Nanobody edits against a bacterial DUF3291 domain-containing protein

The target is a DUF3291 domain-containing protein from bacteria: MPVVSVTRLRLRSAWFLPAFLFHAIRSQLQSKRAAGNISTQVLNDANLAFWTLTVWRDKDAMRAYMISGAHKTAMPKLMAWCDEAAMADWTQDHPAPPSWADAHKRLIAEGRRSKVRQPSRRQLDFVIPPPRA

The starting nanobody, numbered sequentially along its chain, is: QVQLQESGGGLVQPGGSLRLSCAASGSTFIILFAGWYRQVPGKERELVATIFLNGSTLFADSARGRFTISRGNAKNTVYLQMNNLKPEDTAVYYCWSVLIGEKVSETWGQGTQVTVSS

Backbone model:
Amino acid sequence: MPVVSVTRLRLRSAWFLPAFLFHAIRSQLQSKRAAGNISTQVLNDANLAFWTLTVWRDKDAMRAYMISGAHKTAMPKLMAWCDEAAMADWTQDHPAPPSWADAHKRLIAEGRRSKVRQPSRRQLDFVIPPPRA
Amino acid sequence: QVQLQESGGGLVQPGGSLRLSCAASGSTFIILFAGWYRQVPGKERELVATIFLNGSTLFADSARGRFTISRGNAKNTVYLQMNNLKPEDTAVYYCWSVLIGEKVSETWGQGTQVTVSS
Repeated sequence: MPVVSVTRLRLRSAWFLPAFLFHAIRSQLQSKRAAGNISTQVLNDANLAFWTLTVWRDKDAMRAYMISGAHKTAMPKLMAWCDEAAMADWTQDHPAPPSWADAHKRLIAEGRRSKVRQPSRRQLDFVIPPPRA
Repeated sequence: QVQLQESGGGLVQPGGSLRLSCAASGSTFIILFAGWYRQVPGKERELVATIFLNGSTLFADSARGRFTISRGNAKNTVYLQMNNLKPEDTAVYYCWSVLIGEKVSETWGQGTQVTVSS
């Protein structure tokens, strides 16, 4: 069963943007090359928010990506740089990625927060603005 | 290894224009992301503009509407067009980029002075 993963990250300061983008592109390349990746899409949202949407052949493929390589290396840095971080994953009966609007709805309904070091009020209240293309 | 060469800074009167350039050393590098920060002595660096891989842009409020950021045809150069310059735009401007050659790397330029003074 295909698995979809959505992640929204917001940087607490534009100061972190160069380092964030360096790690983000390396993670994106890792995901596209990873065994079982079906698709990888990213969205540059307003207010220093960044979305990632990946589709995997199964949950084991998704987990193998998440715990290794550039993605694993970036995680502690992201917790320090971001004031908002949330993710959701779910199974679906087809490999096509959902729309950003549908991914946002899933994130609100089923998502979980990552433990960022300096959370914003929205993070504490689990308020996730809709994606803006 | 990779270095960014900034140019185009200088002295200009209020209301004037300058075009800053940022070029990666070596013809084999492609800029994936790039942007400009500026710093007034004694203050923290602040964002001016960023251009993303897909061509979308991000501007600081102080720059929006007056500045534009673009890529050069050779894909190893980024430009910042600064119009209607004001004295508060006086700063050292640093370009930065994330680029790809054989591998992905991130680097900063050495800075170019922009002075807006009557």

All structures and binding effects here are model predictions, and experiments might show something different.

Problem. The parent sequence, meaning the best design so far, receives F33L, F52H and N54Q. In the binder, Phe33 (CDR1) rests on target Leu21 and Ile25, Phe52 (CDR2) on target Leu21, Asn44 and Phe50, and Asn54 (CDR2) grazes target Asn44. How does this candidate fare?

Solution. It ranks far lower and has no reliable pose. The combined edits cannot be judged separately, and the parent stays.

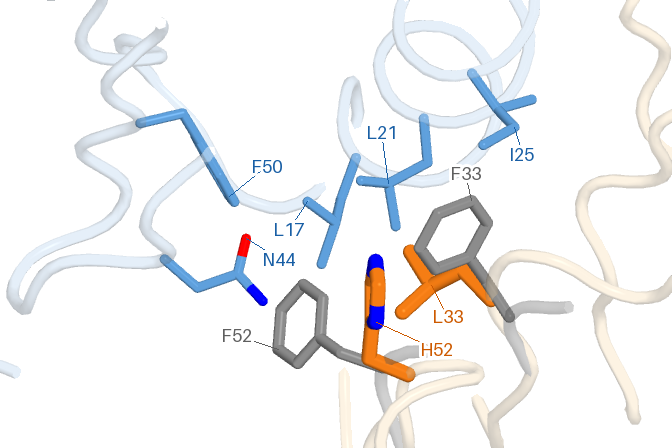
F33L and F52H laid onto the parent's pose, with old side chains gray, new ones orange, and target Leu17, Leu21, Ile25, Asn44 and Phe50 blue. Throughout, dashed lines are the polar contacts of just the one model drawn; the text goes by what most predictions agree on, which may be fewer bonds.

Problem. Binder Val104 in CDR3 lies against target Phe22 and Arg26. What does V104W do?

Solution. It is computed to be strongly unfavorable and is dropped. No dependable pose emerges; tryptophan may be too bulky to sit against this helix.

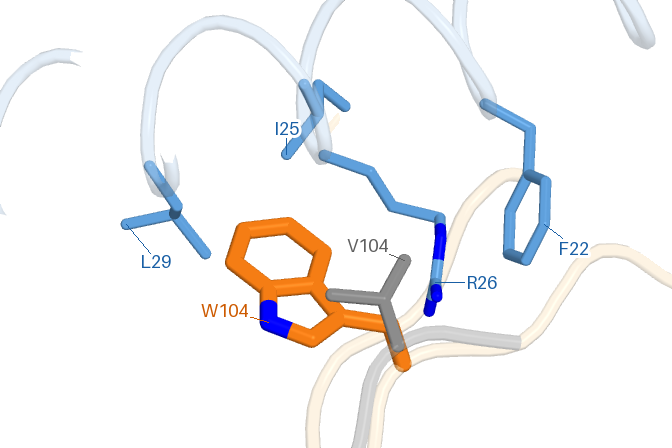
V104W beside target Phe22, Ile25, Arg26 and Leu29.

Problem. Binder Ser56 (CDR2) brushes target Asn44, Val104 meets target Phe22 and Arg26, and Glu106 (CDR3) meets target Phe22. What follows from S56N, V104I and E106Q?

Solution. The set is predicted to be harmless but no better, so the parent stays. Ile104 adds target Ile25 and Leu29, and Gln106 keeps Phe22. However, Asn56 has no lasting contact and binder Val98 loses target Leu21, so gains and losses may cancel.

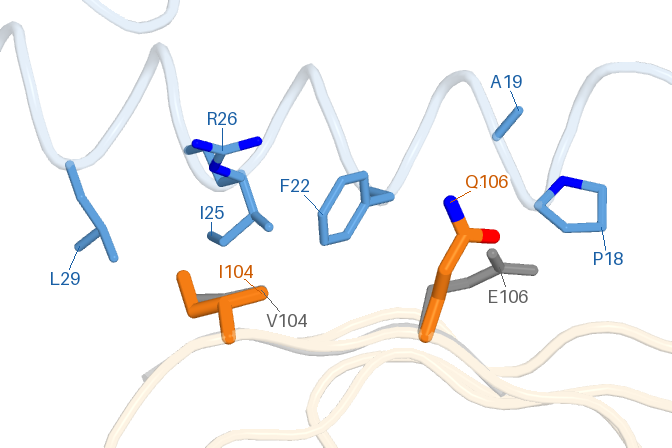
V104I and E106Q with target Pro18, Ala19, Phe22, Ile25, Arg26 and Leu29.

Problem. Binder Asn54 only skims target Asn44. How does N54T compare?

Solution. It ranks far lower, with no trustworthy pose, and is discarded. So light a contact does not explain this. Asparagine can adopt backbone turns that threonine resists, so the shape of CDR2 may be at stake.

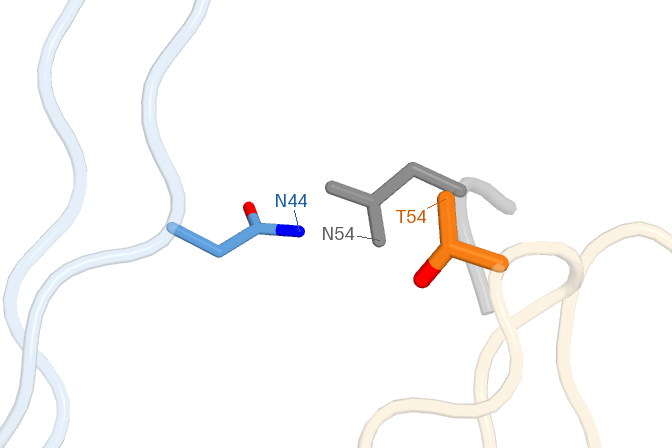
N54T near target Asn44.

Problem. Binder Phe52 sits against target Leu21, Asn44 and Phe50. What does F52H do alone?

Solution. Predicted affinity is much lower and the pose becomes uncertain, so Phe52 stays. The smaller, more polar ring probably suits this largely hydrophobic patch poorly. This edit could by itself account for the first candidate's result.

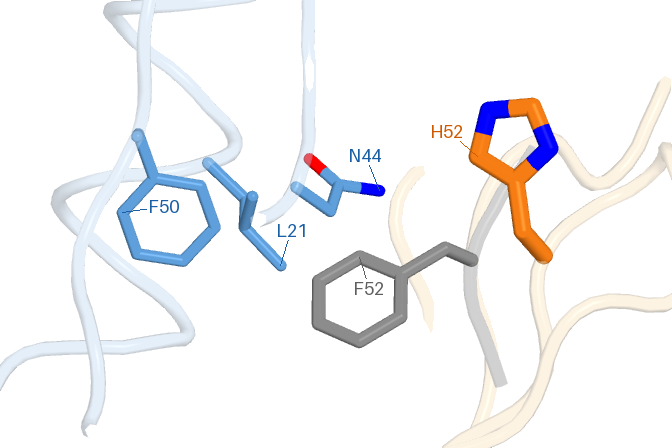
F52H with target Leu21, Asn44 and Phe50.

Problem. Binder Ile30 in CDR1 has no regular contact with the target. What is the effect of I30T?

Solution. It is predicted to be harmful and is not kept. Thr30 also makes no consistent contact, leaving the loss unexplained by the interface.

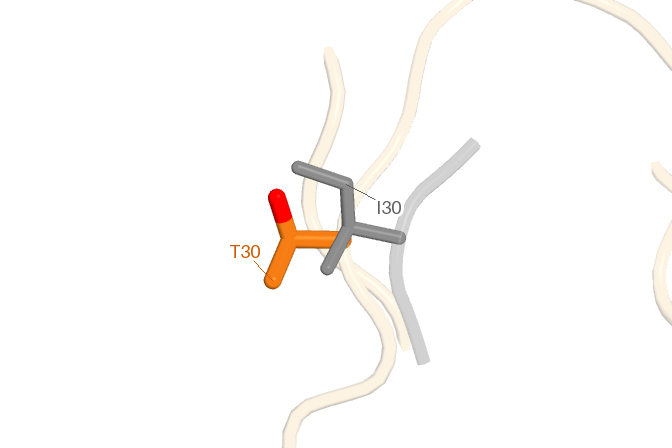
I30T, with no target residue close enough to draw.

Problem. Binder Val104 touches target Phe22 and Arg26. How does V104F fare?

Solution. It ranks lower, and Val104 stays. Phe104 retains those partners and reaches target Ile25 and Leu29, just as isoleucine did. Touching more residues is no guarantee of a better fit: with tryptophan faring worse still, the site appears to prefer compact aliphatic side chains.

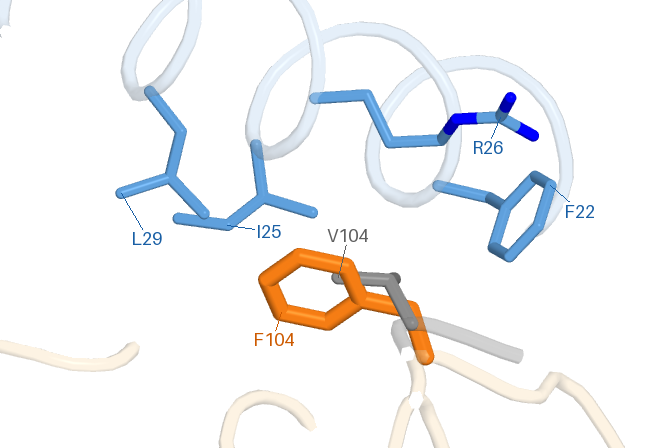
V104F against target Phe22, Ile25, Arg26 and Leu29.

Problem. Binder Phe33 covers target Leu21 and Ile25. What happens with F33M?

Solution. Predicted affinity is about unchanged, and the parent stays. Met33 covers the same residues, suggesting that a flexible hydrophobic chain can stand in for the ring.

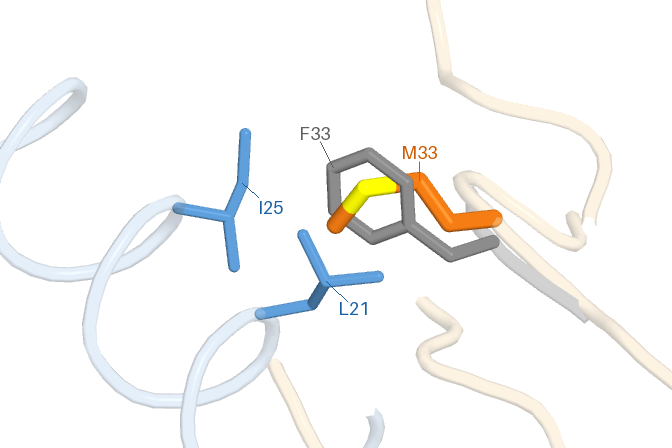
F33M with target Leu21 and Ile25.

Problem. At the same binder position, facing target Leu21 and Ile25, what does F33I do?

Solution. It is computed to be neutral and is not adopted. Ile33 keeps both partners, although binder Thr50 loses target Leu17 and binder Val98 loses target Leu21. Position 33 seems tolerant of different shapes.

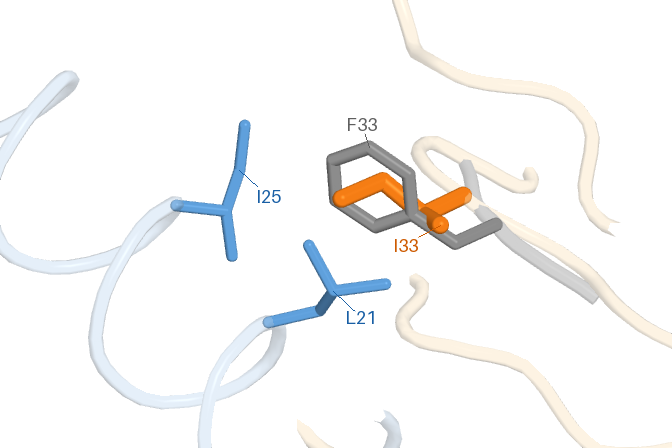
F33I with target Leu21 and Ile25.

Problem. Binder Phe52 contacts target Leu21, Asn44 and Phe50, Leu53 (CDR2) grazes target Ile25, and Val98 (CDR3) lies on target Leu21 and Phe22. How do F52Y, L53I and V98G fare together?

Solution. They are computed to be highly unfavorable, yield no reliable pose and are dropped. Tyrosine's hydroxyl may crowd the patch, or glycine may remove packing and loosen CDR3, but no edit is isolated.

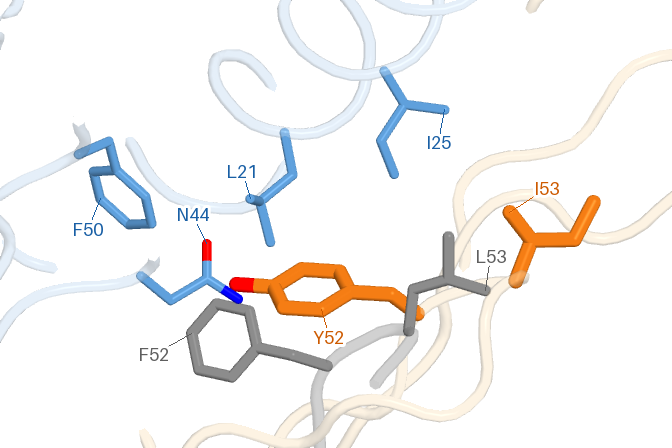
F52Y and L53I with target Leu21, Ile25, Asn44 and Phe50.

Problem. Binder Leu58 in CDR2 lightly touches target Leu17 and Leu48. What comes of L58I?

Solution. The candidate ranks lower, so Leu58 stays. Ile58 keeps those light contacts and also brushes target Phe50, while binder Val98 loses target Leu21. Branching nearer the backbone might shift the fit, but that Val98 loss also occurs in neutral candidates, so the cause is unclear.

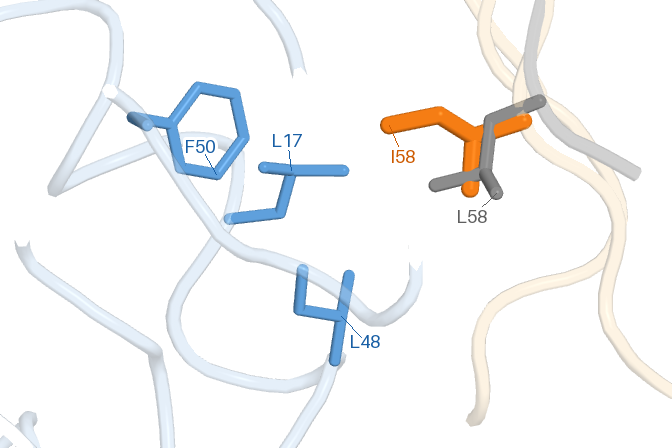
L58I near target Leu17, Leu48 and Phe50.

Problem. Binder Ser105 in CDR3 just reaches target Phe22. What does S105H do?

Solution. It is predicted to be helpful and enters the parent sequence. His105 still only skims Phe22, so the contacts do not explain the gain. An effect on loop shape is possible.

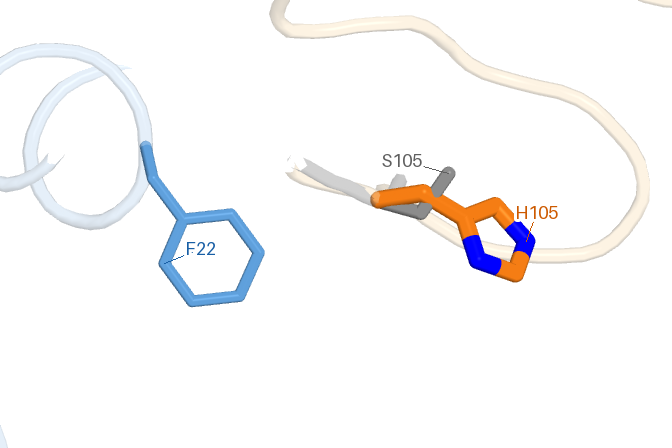
S105H near target Phe22.

Problem. In the current parent, binder Glu106 lies on target Pro18 and Phe22. How does E106L compare?

Solution. Predicted affinity is higher, and the edit is carried forward. Leu106 keeps both partners, whose nonpolar rings probably suit leucine better than a charged carboxylate. The gain comes despite lost hydrogen bonds from binder Tyr37 to the target Ala14 backbone and from binder Ser56 to target Asn44.

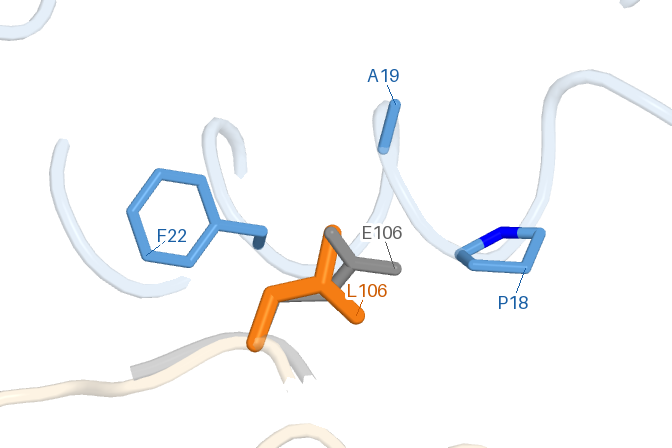
E106L with target Pro18, Ala19 and Phe22.

Problem. Binder Phe33 rests on target Leu21 and Ile25, Ser56 brushes target Asn44, and Gly101 (CDR3) has no lasting target contact. What follows from F33H, S56G and G101D?

Solution. The candidate ranks higher and becomes the parent sequence. His33 keeps Leu21 and Ile25, while Gly56 and Asp101 make no consistent contact. Binder Tyr37 regains its hydrogen bond to target Ala14, and binder Val98 adds target Ile25. The loops may settle better, but no single edit can be credited.

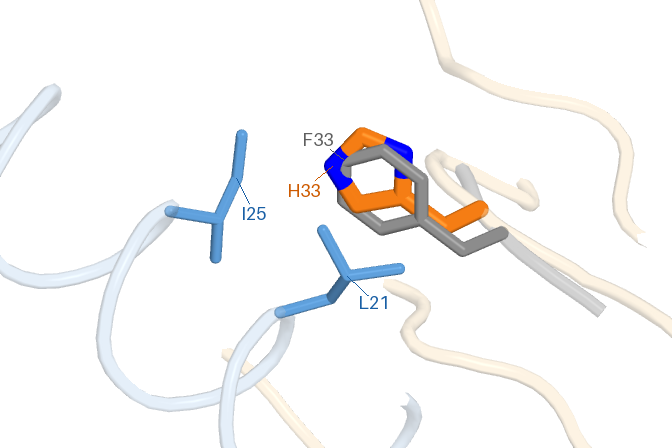
F33H with target Leu21 and Ile25.

Problem. Binder His33 meets target Leu21 and Ile25, Phe52 meets target Leu21, Asn44 and Phe50, and Ile100 (CDR3) grazes target Leu29. How do H33I, F52L and I100F fare?

Solution. They are predicted to be very harmful, and the parent stays. Ile33 keeps its partners, but Leu52 loses target Phe50 and Phe100 has no regular contact. Binder Leu32 also loses target Ile25, binder Trp96 loses target Leu21, and the Tyr37 hydrogen bond disappears. Removing the ring at 52 is a plausible cause, given the F52H result, though it is not isolated here.

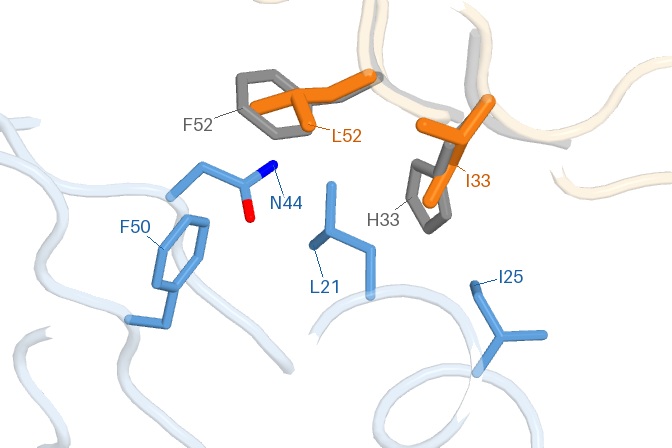
F52L and H33I with target Leu21, Ile25, Asn44 and Phe50.

The best design carries F33H, S56G, G101D, S105H and E106L, ranks far higher than the start and has a confidently predicted interface: QVQLQESGGGLVQPGGSLRLSCAASGSTFIILHAGWYRQVPGKERELVATIFLNGGTLFADSARGRFTISRGNAKNTVYLQMNNLKPEDTAVYYCWSVLIDEKVHLTWGQGTQVTVSS

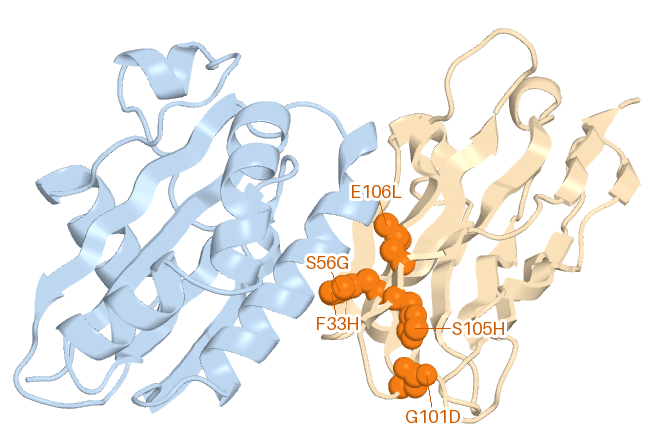
The whole final complex, with the target pale blue, the binder pale orange and side chains that differ from the start as orange spheres.

The predictions favor a binder that covers the target's largely hydrophobic helical surface from Ala14 to Arg26. Binder Trp96, Val98, Leu106 and Trp108 share target Pro18, Leu21 and Phe22, with leucine preferred over glutamate at 106. Binder position 104, over target Phe22, Ile25 and Arg26, appears to want valine or isoleucine. Phenylalanine is favored at binder position 52, where it bridges target Leu21 to the strand residues Asn44 and Phe50. Position 33, beside Leu32 on target Ile25, is more permissive, accepting phenylalanine, methionine, isoleucine or, in combination, histidine.

Binder Tyr37, Arg45, Leu47 and Thr50 cover target Ala14, Trp15, Leu17 and Pro18, though edits never test them. The predictions also favor histidine at binder position 105, and they argue against aromatic bulk at 104, histidine at 52, threonine at 30 or 54, and isoleucine at 58. Even positions with little or no target contact can change predicted affinity.